# Mutational analysis of a minibinder against ribosomal protein uL24

The target is large ribosomal subunit protein uL24.

Target sequence: MAAKIRKGDKVIVLSGRDKGRTGEVFEVRPDAGKALVRGINVVKRHQKQTQTQEGGIISKEAPIDLSNIAIVGKDGKPTRVGFKILADGKKVRVAKRSGAEIDG

Starting binder sequence: SEEQREARRYAREEGREATREFLAMFAGSAAGRRIIREWLRALDRFLRQPVISAEAFDRLADDYFDRAVAQKMREQ

A model of the two together, with the target as the first chain:
């Protein structure tokens, strides 16, 4: 199955405490089936003090399952993703509902 | 016809992919299993029609995707 969600994509969260929020994917972990989305699934971690960092409780994004996010089209709605071959031979992603290119 | 053979190939291939996506969306959900069952029945009825098109398939798949998203967003 071709990768449908990539770094830089705008996605909407389908489940969990951030349901309905949107964010930009900044990392994909394909082997785990997860992604990191800016400002989404933020958790608190205990971090021990070091010479360069204040210890204590910090906040950072935790991985979210790819099945719990969907790409948002230009209309702001979740969409299925397909592929099409451009005239120059490039394969690009399209929003299935509209046929519009996601990457362009 | 050749157009019908191509449309049916598209619908079968894209239908399998949509099914995999719906399955991934609803791991462990009873309401999700109902939507997947309804999707599979709708896909079967679609493929049994004497005349189909890729455009008609995409409309069907988008309809069920919208239902699936709505259901997943209703769940805790």
């Amino acid at each position: 199955m071709a990768a449908k969600i990539r770094k830089g994509d705008k996605v909407i969260v389908l489940s969990g405490r951030d349901k309905g929020r949107t964010g930009e994917v900044f990392e994909v972990r394909p082997d785990a089936g997860k992604a990191l989305v800016r400002g989404i699934n933020v958790v608190k971690r205990h971090q021990k003090q070091t010479q360069t960092q204040e210890g204590g409780i910090i906040s950072k994004e935790a991985p979210i399952d790819l099945s719990n996010i969907a790409i948002v089209g230009k209309d702001g709605k979740p969409t299925r993703v397909g592929f099409k071959i451009l005239a120059d031979g490039k394969k690009v992603r399209v929003a299935k509902r509209s046929g519009a290119e996601i990457d362009g | 016809s050749e157009e019908q053979r191509e449309a049916r190939r598209y619908a079968r291939e894209e239908g399998r992919e949509a099914t995999r996506e719906f399955l991934a969306m609803f791991a462990g959900s009873a309401a999700g299993r109902r939507i997947i069952r309804e999707w599979l029945r709708a896909l079967d009825r679609f493929l049994r029609q004497p005349v189909i098109s890729a455009e008609a398939f995409d409309r069907l798949a988008d309809d069920y995707f919208d239902r699936a998203v709505a259901q997943k967003m209703r769940e805790q």

All structures and outcomes below are computed predictions, and none comes from an assay.

## Trial 1: Tyr10→Gln and Asp58→Tyr

Binder Tyr10, in helix 1, hydrogen-bonds to target Lys96, while Asp58, in helix 3, only brushes target Arg80 and Lys96. The variant is predicted to bind about as well as the parent sequence, the best design so far, and is not kept. Gln10 makes no steady contact, but Tyr58 packs against Lys96 and hydrogen-bonds to it, so one tyrosine may compensate for the other.

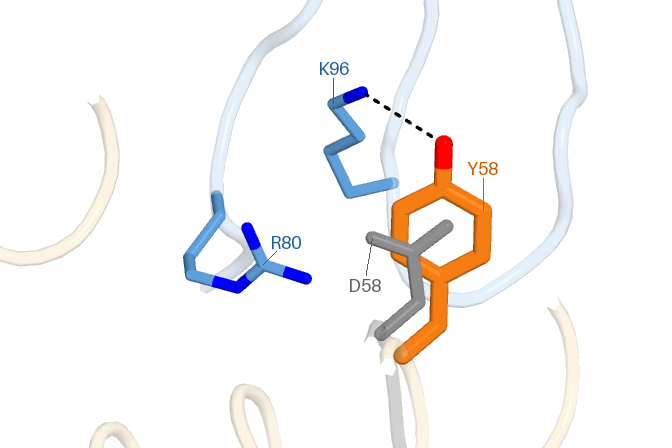
Asp58→Tyr beside target Arg80 and Lys96, with the old side chain gray, the new one orange and target residues blue. In every panel, a dashed line is a polar contact in that particular model; the text follows the consensus of the predictions, so the two can differ.

## Trial 2: Glu14→Leu

Binder Glu14, in helix 1, forms a salt bridge with target Lys96. The variant probably binds more strongly, according to the prediction, and becomes the parent sequence. Leu14 has no steady target contact, but binder Ala24 now meets target Met1, and binder Lys72 hydrogen-bonds to the backbone of target Ser67. The bridge appears dispensable, and leucine, a good helix former, may help the binder seat differently.

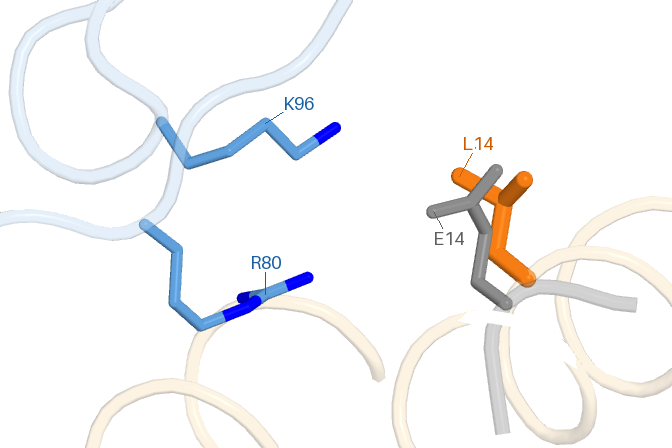
Glu14→Leu near target Arg80 and Lys96.

## Trial 3: Glu6→Arg, Leu23→Arg and Ala68→Leu

Binder Glu6 and Leu23, in helix 1, and Ala68, in helix 3, have no steady target contacts. The computed effect on binding is favorable, and all three mutations enter the parent sequence. The new side chains do not engage the target either, and the Ala24 contact with target Met1 disappears. The contacts do not explain the gain, and no single mutation can be credited.

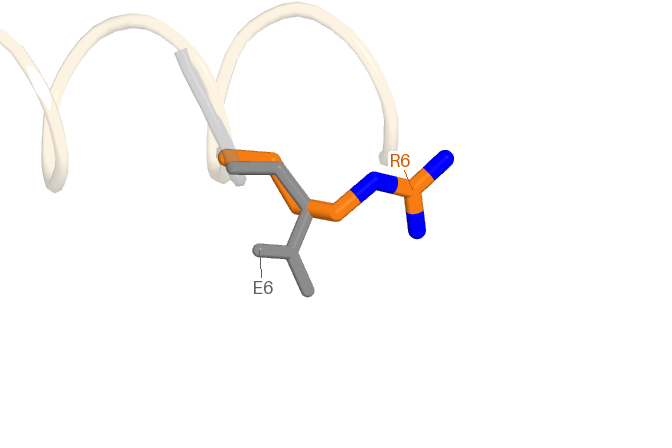
Glu6→Arg, with no target residue near enough to appear.

## Trial 4: Glu17→Gln

Binder Glu17, in helix 1, rests against target Met1. In the model the mutation seems neutral for binding, and the parent sequence stands. Gln17 loses the contact, suggesting that this touch on the target's N-terminus contributes little.

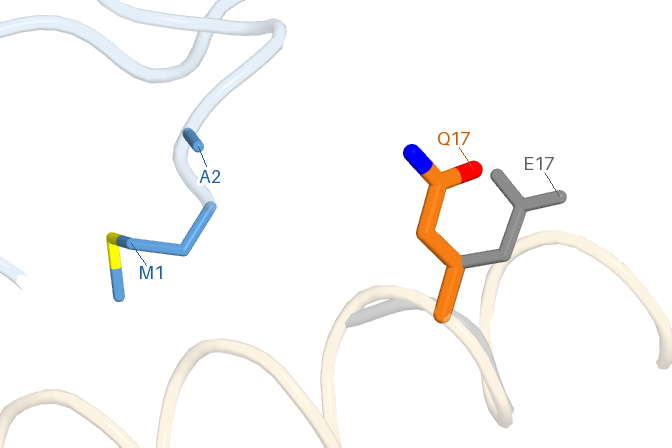
Glu17→Gln near target Met1 and Ala2.

## Trial 5: Ala27→Gly

Binder Ala27 lies in a loop and has no steady target contact. Per the model, the mutation probably leaves recognition intact, and it is not adopted. Gly27 is likewise uninvolved, and the loop appears to tolerate the added flexibility.

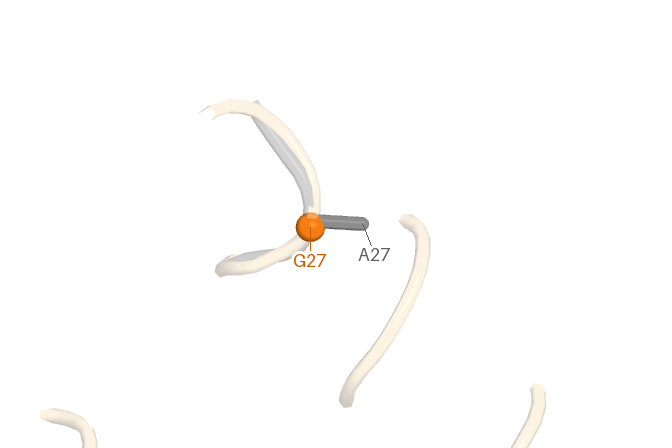
Ala27→Gly, with no target residue in drawing range.

## Trial 6: Glu17→Leu, Phe65→Gln and Met73→Ser

Binder Glu17 touches target Met1. In helix 3, Phe65 lies against target Pro78, Thr79 and Arg80, while Met73 contacts target Leu14 and Lys19 and hydrogen-bonds to Lys19 through its backbone. The variant is expected to bind far less tightly than the parent sequence and is dropped. The model cannot place it reliably. Replacing two large nonpolar side chains with smaller polar ones plausibly strips helix 3 of its packing, although the mutations are not separated here.

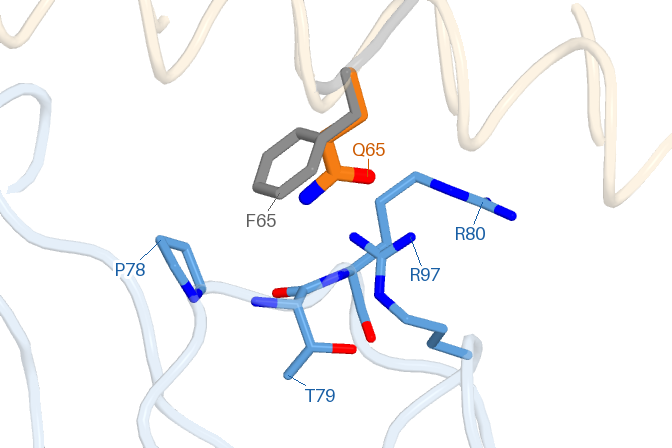
Phe65→Gln, with the variant superimposed on the earlier design's pose, beside target Pro78, Thr79, Arg80 and Arg97.

## Trial 7: Asp58→Lys

In the current parent sequence, Asp58 forms salt bridges with target Arg80 and Lys96 and a backbone hydrogen bond to Arg80. The variant is predicted to bind much less strongly and is discarded. Lys58 instead hydrogen-bonds to the backbone of target Arg97. Binder Tyr10 loses Lys96, and binder Ala61 loses its packing on Arg80. A positive charge probably repels this basic patch, and new salt bridges from binder Glu17 and Glu21 do not compensate.

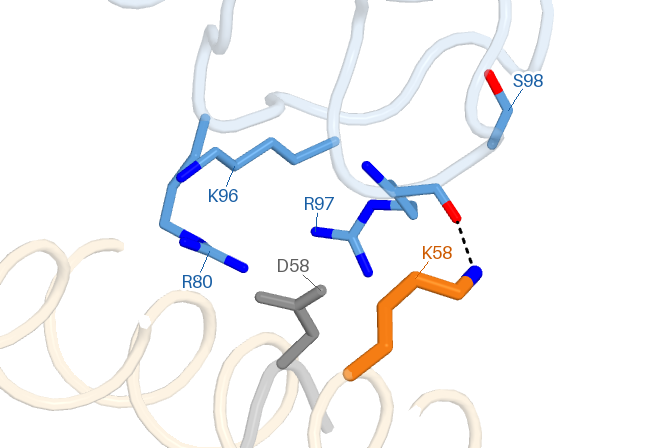
Asp58→Lys among target Arg80, Lys96, Arg97 and Ser98.

## Trial 8: Arg74→Ile

Binder Arg74, late in helix 3, only grazes target Lys19. The computed effect on binding is neutral, so the parent sequence is unchanged. Ile74 is equally marginal, suggesting that charge matters little at this edge of the interface.

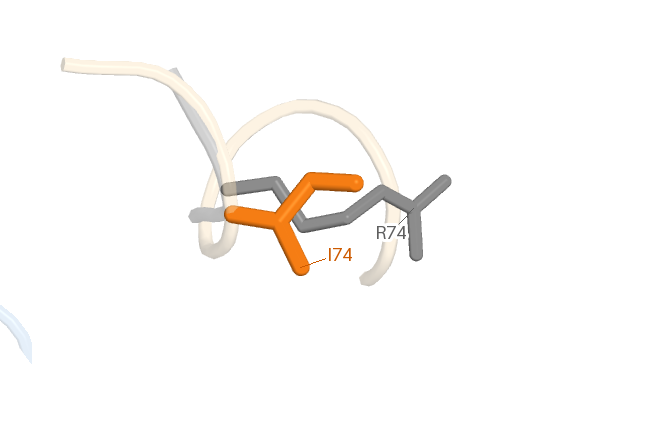
Arg74→Ile, with no target residue close enough to show.

## Trial 9: Glu21→Leu and Phe65→Trp

Binder Glu21, in helix 1, lightly touches target Ala2 and Ala3, and Phe65 covers target Pro78, Thr79 and Arg80. In the model the pair seems to hurt binding severely, and it is not kept. Leu21 skims Arg80. Trp65 retains the phenylalanine's partners and reaches target Ala70, but binder Ala61 comes off Arg80. The larger ring may displace helix 3, or the loss of an acid near basic target residues may be responsible.

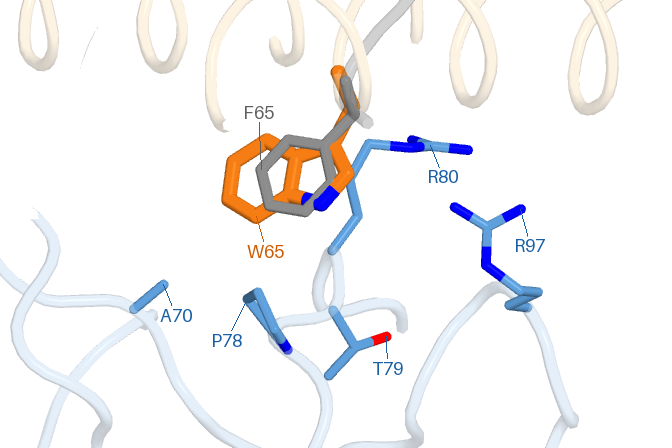
Phe65→Trp against target Ala70, Pro78, Thr79, Arg80 and Arg97.

## Trial 10: Tyr10→Arg, Glu17→Arg and Asp58→Glu

Binder Tyr10 hydrogen-bonds to target Lys96, Glu17 touches target Met1, and Asp58 bridges target Arg80 and Lys96. Per the model, recognition is probably preserved, and the parent sequence stays. Neither new arginine holds a steady contact, while Glu58 keeps the aspartate's bonds and also packs against Lys96. The conserved acid, with a new bridge from binder Glu21 to target Lys4, may offset the losses.

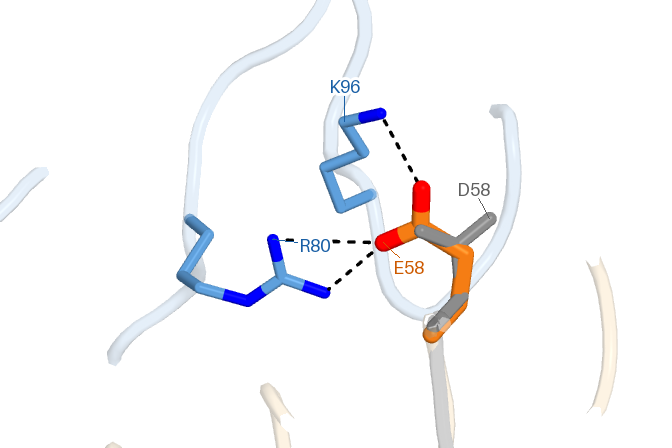
Asp58→Glu with target Arg80 and Lys96.

## Trial 11: Ala54→Phe, Asp62→Glu and Met73→Arg

All three sites are in binder helix 3. Ala54 has no steady contact, Asp62 forms a salt bridge with target Arg80, and Met73 rests on target Leu14 and Lys19. The variant is expected to bind far less tightly and is rejected. Phe54 stays clear of the target, and Arg73 keeps the methionine's contacts. Glu62 bridges Arg80 and Arg97, but binder Asp58 loses its bridge to Arg80, and Ala61 and Tyr10 lose their contacts. The longer acid may disturb its neighbors, and Arg73 may be repelled by Lys19.

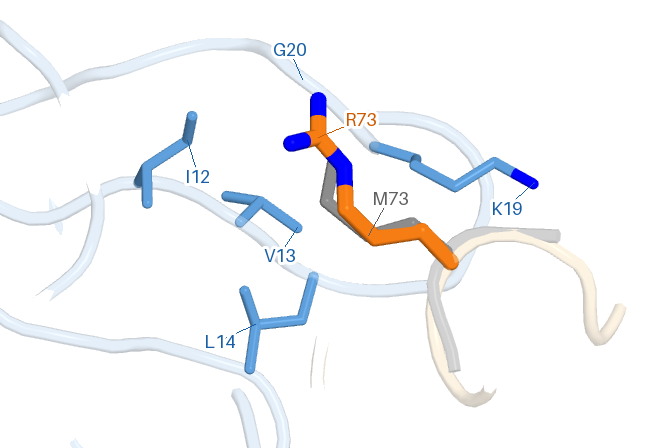
Met73→Arg beside target Ile12, Val13, Leu14, Lys19 and Gly20.

## Trial 12: Phe65→His

Binder Phe65 sits on target Pro78, Thr79 and Arg80. The variant probably binds less strongly in the prediction and is not retained. His65 touches the same residues, so the difference likely lies in the quality of packing. A smaller, more polar ring should cover the proline and the arginine's aliphatic stem less well.

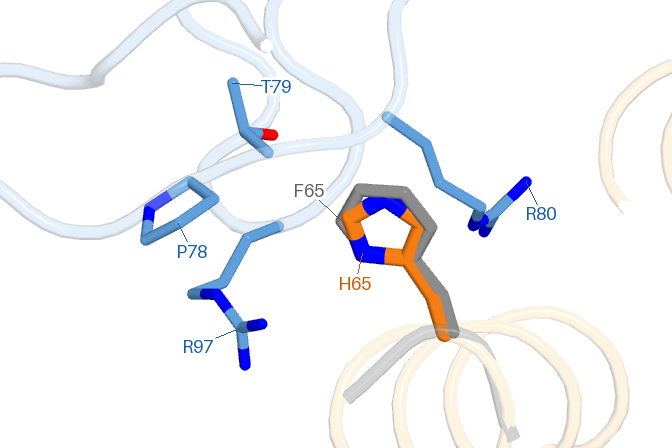
Phe65→His against target Pro78, Thr79, Arg80 and Arg97.

## Trial 13: Glu17→Gln and Lys72→Phe

Binder Glu17 touches target Met1. Lys72, in helix 3, packs against target Leu14 and hydrogen-bonds to target Asn68 and the Ser67 backbone. The computed effect on binding is strongly unfavorable, and the parent sequence stands. No dependable binding pose emerges. Because Glu17→Gln alone is neutral in trial 4, Lys72→Phe is the likely cause: a phenyl ring cannot replace the amine's hydrogen bonds.

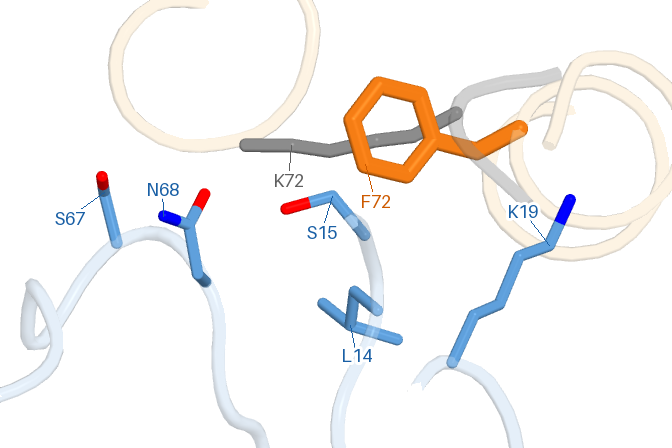
Lys72→Phe near target Leu14, Ser15, Lys19, Ser67 and Asn68.

## Trial 14: Asp62→Tyr and Met73→Asn

Binder Asp62 pairs with target Arg80, and Met73 contacts target Leu14 and Lys19. Modelled binding appears to suffer greatly, and neither mutation is kept. Tyr62 hydrogen-bonds to target Thr79 and the backbones of Arg80 and Arg97, but its position's salt bridge is gone, as are those of binder Asp58. Asn73 holds Lys19 but loses Leu14. Disrupted charge pairing and reduced nonpolar packing could both contribute.

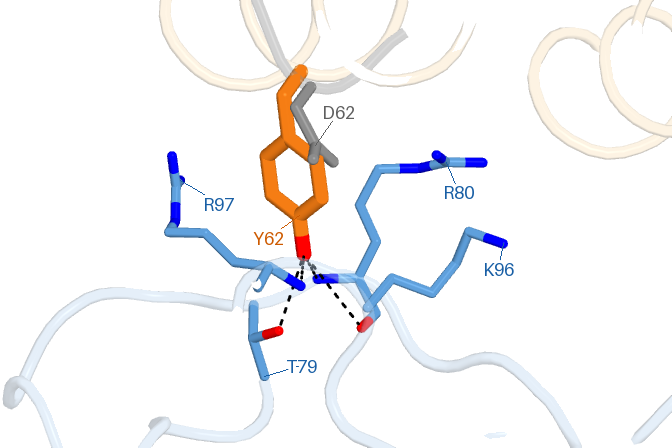
Asp62→Tyr among target Thr79, Arg80, Lys96 and Arg97.

## Trial 15: Glu21→Tyr, Met25→Tyr and Lys72→Leu

In binder helix 1, Glu21 brushes target Ala2 and Ala3, and Met25 skims target Leu14, Ser67, Ile69 and Ala70. Lys72 hydrogen-bonds to target Ser67 and Asn68. Per the model, the combination probably impairs recognition severely, and it is discarded. The variant's placement is too uncertain to assign contacts. Losing the lysine's amine would fit trial 13, although the bulky tyrosines may also crowd the interface.

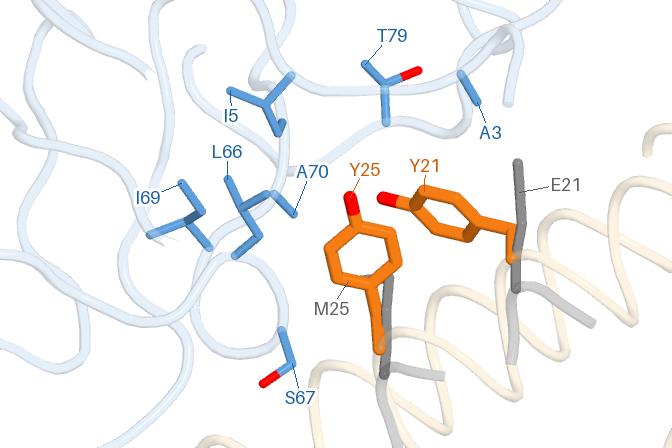
Met25→Tyr and Glu21→Tyr near target Ala3, Ile5, Leu66, Ser67, Ile69, Ala70 and Thr79.

## Trial 16: Glu21→Asp and Asp58→Asn

Binder Glu21 has only glancing contact with target Ala2 and Ala3, while Asp58 bridges target Arg80 and Lys96. The variant is predicted to bind more tightly and becomes the parent sequence. Asp21 forms a salt bridge with target Lys4. Asn58 hydrogen-bonds to Arg80 and the Lys96 backbone, and binder Tyr10 releases Lys96. The shorter acid may suit Lys4, and an amide can both donate and accept hydrogen bonds, but neither mutation is tested alone.

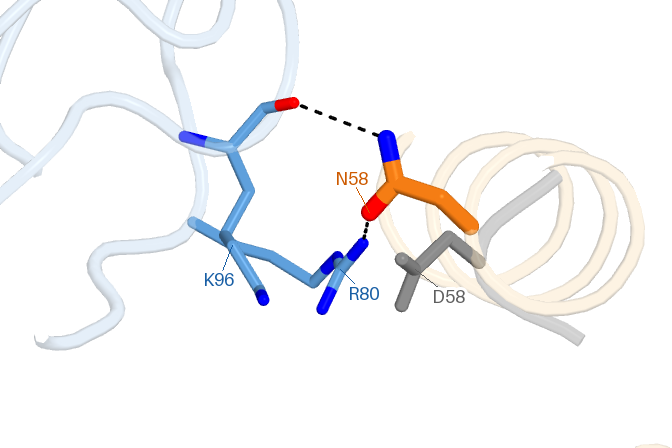
Asp58→Asn with target Arg80 and Lys96.

## Trial 17: Ala61→Gly and Val69→Leu

In binder helix 3, Ala61 packs against target Arg80, and Val69 lightly touches target Leu14 and Pro78. The variant probably binds less strongly, by the model's estimate, and is dropped. Leu69 makes fuller contact with both its partners, whereas Gly61 only grazes Arg80. Glycine removes a packing methyl group and tends to destabilize helices, which may outweigh any gain, though Leu69 could itself be too large.

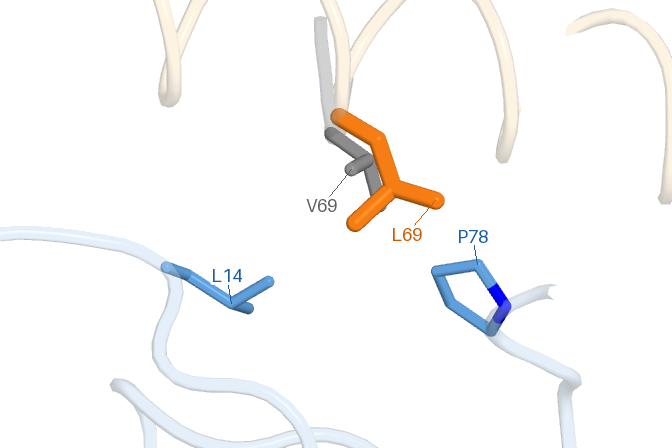
Val69→Leu beside target Leu14 and Pro78.

## Trial 18: Met25→Gln, Asp62→Tyr and Gln76→Tyr

Binder Met25 skims the target around Ser67 and Ile69, Asp62 bridges target Arg80, and the terminal Gln76 brushes target Ser15. The computed effect on binding is very unfavorable, and the parent sequence is retained. Gln25 hydrogen-bonds to the Ser67 and Ile69 backbones, and Tyr76 has no steady contact. Tyr62 again makes extensive contacts, but binder Phe22 loses its packing on Arg80 and Asn58 loses a hydrogen bond to it. As in trial 14, tyrosine may disrupt the arrangement around Arg80.

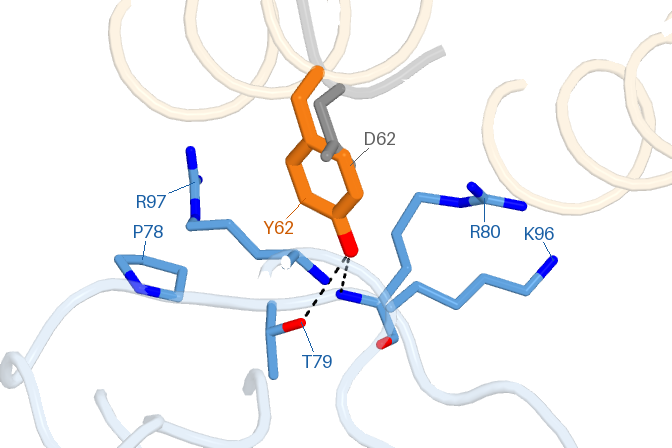
Asp62→Tyr among target Pro78, Thr79, Arg80, Lys96 and Arg97.

## Trial 19: Leu14→Trp, Glu17→Tyr and Asn58→Gln

Binder Leu14 grazes target Lys96, Glu17 now forms a salt bridge with target Lys4, and Asn58 hydrogen-bonds to target Arg80 and the Lys96 backbone. In the model the set seems to hurt binding, and it is not adopted. Trp14 only brushes target Gly82 and Phe83, Tyr17 has no steady contact, and Gln58 keeps Arg80 but loses Lys96. The lost polar interactions may account for the decline.

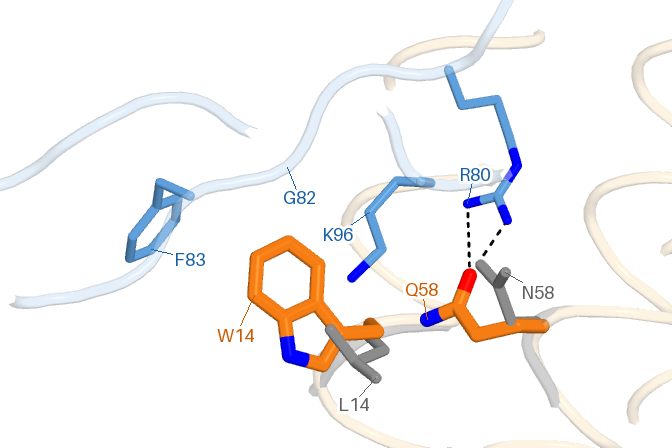
Asn58→Gln and Leu14→Trp near target Arg80, Gly82, Phe83 and Lys96.

## Best design and target preferences

The best design is the trial 16 variant, carrying Glu6→Arg, Glu14→Leu, Glu21→Asp, Leu23→Arg, Asp58→Asn and Ala68→Leu. It is predicted to bind far better than the starting design, and its interface is modelled with confidence.

Final binder sequence: SEEQRRARRYARELGREATRDFRAMFAGSAAGRRIIREWLRALDRFLRQPVISAEAFNRLADDYFDRLVAQKMREQ

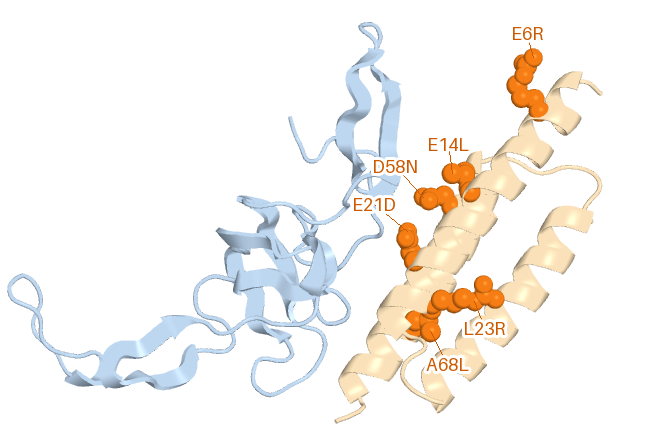
The final complex, with the target pale blue, the binder pale orange and side chains that differ from the start as orange spheres.

The predictions favor an interface carried mainly by binder helix 3 and centered on target Arg80. Binder Asp62 pairs with this arginine, Asn58 hydrogen-bonds to it, and Phe22, Ala61 and Phe65 pack against it. Position 58 accepts an acid or a short amide, and phenylalanine is the preferred ring at 65, over target Pro78 and Thr79. Binder Asp66 meets target Arg97, while Glu17 and Asp21 in helix 1 meet target Lys4.

At the far end of helix 3, the predictions favor Lys72 for its hydrogen bonds to target Ser67 and Asn68, and Met73 for packing on target Leu14 and Lys19. The backbones of Met73 and Glu75 also hold Lys19. Binder positions 10, 27 and 74 appear tolerant, and position 14 fares better with leucine than with an acid.

The predictions disfavor lysine at 58, histidine at 65 and nonpolar side chains at 72. Larger residues at 62, polar replacements at 73, tryptophan at 65 and glycine at 61 also warrant caution, although they appear only alongside other mutations. Added contacts tend not to help when they disturb the arrangement around target Arg80.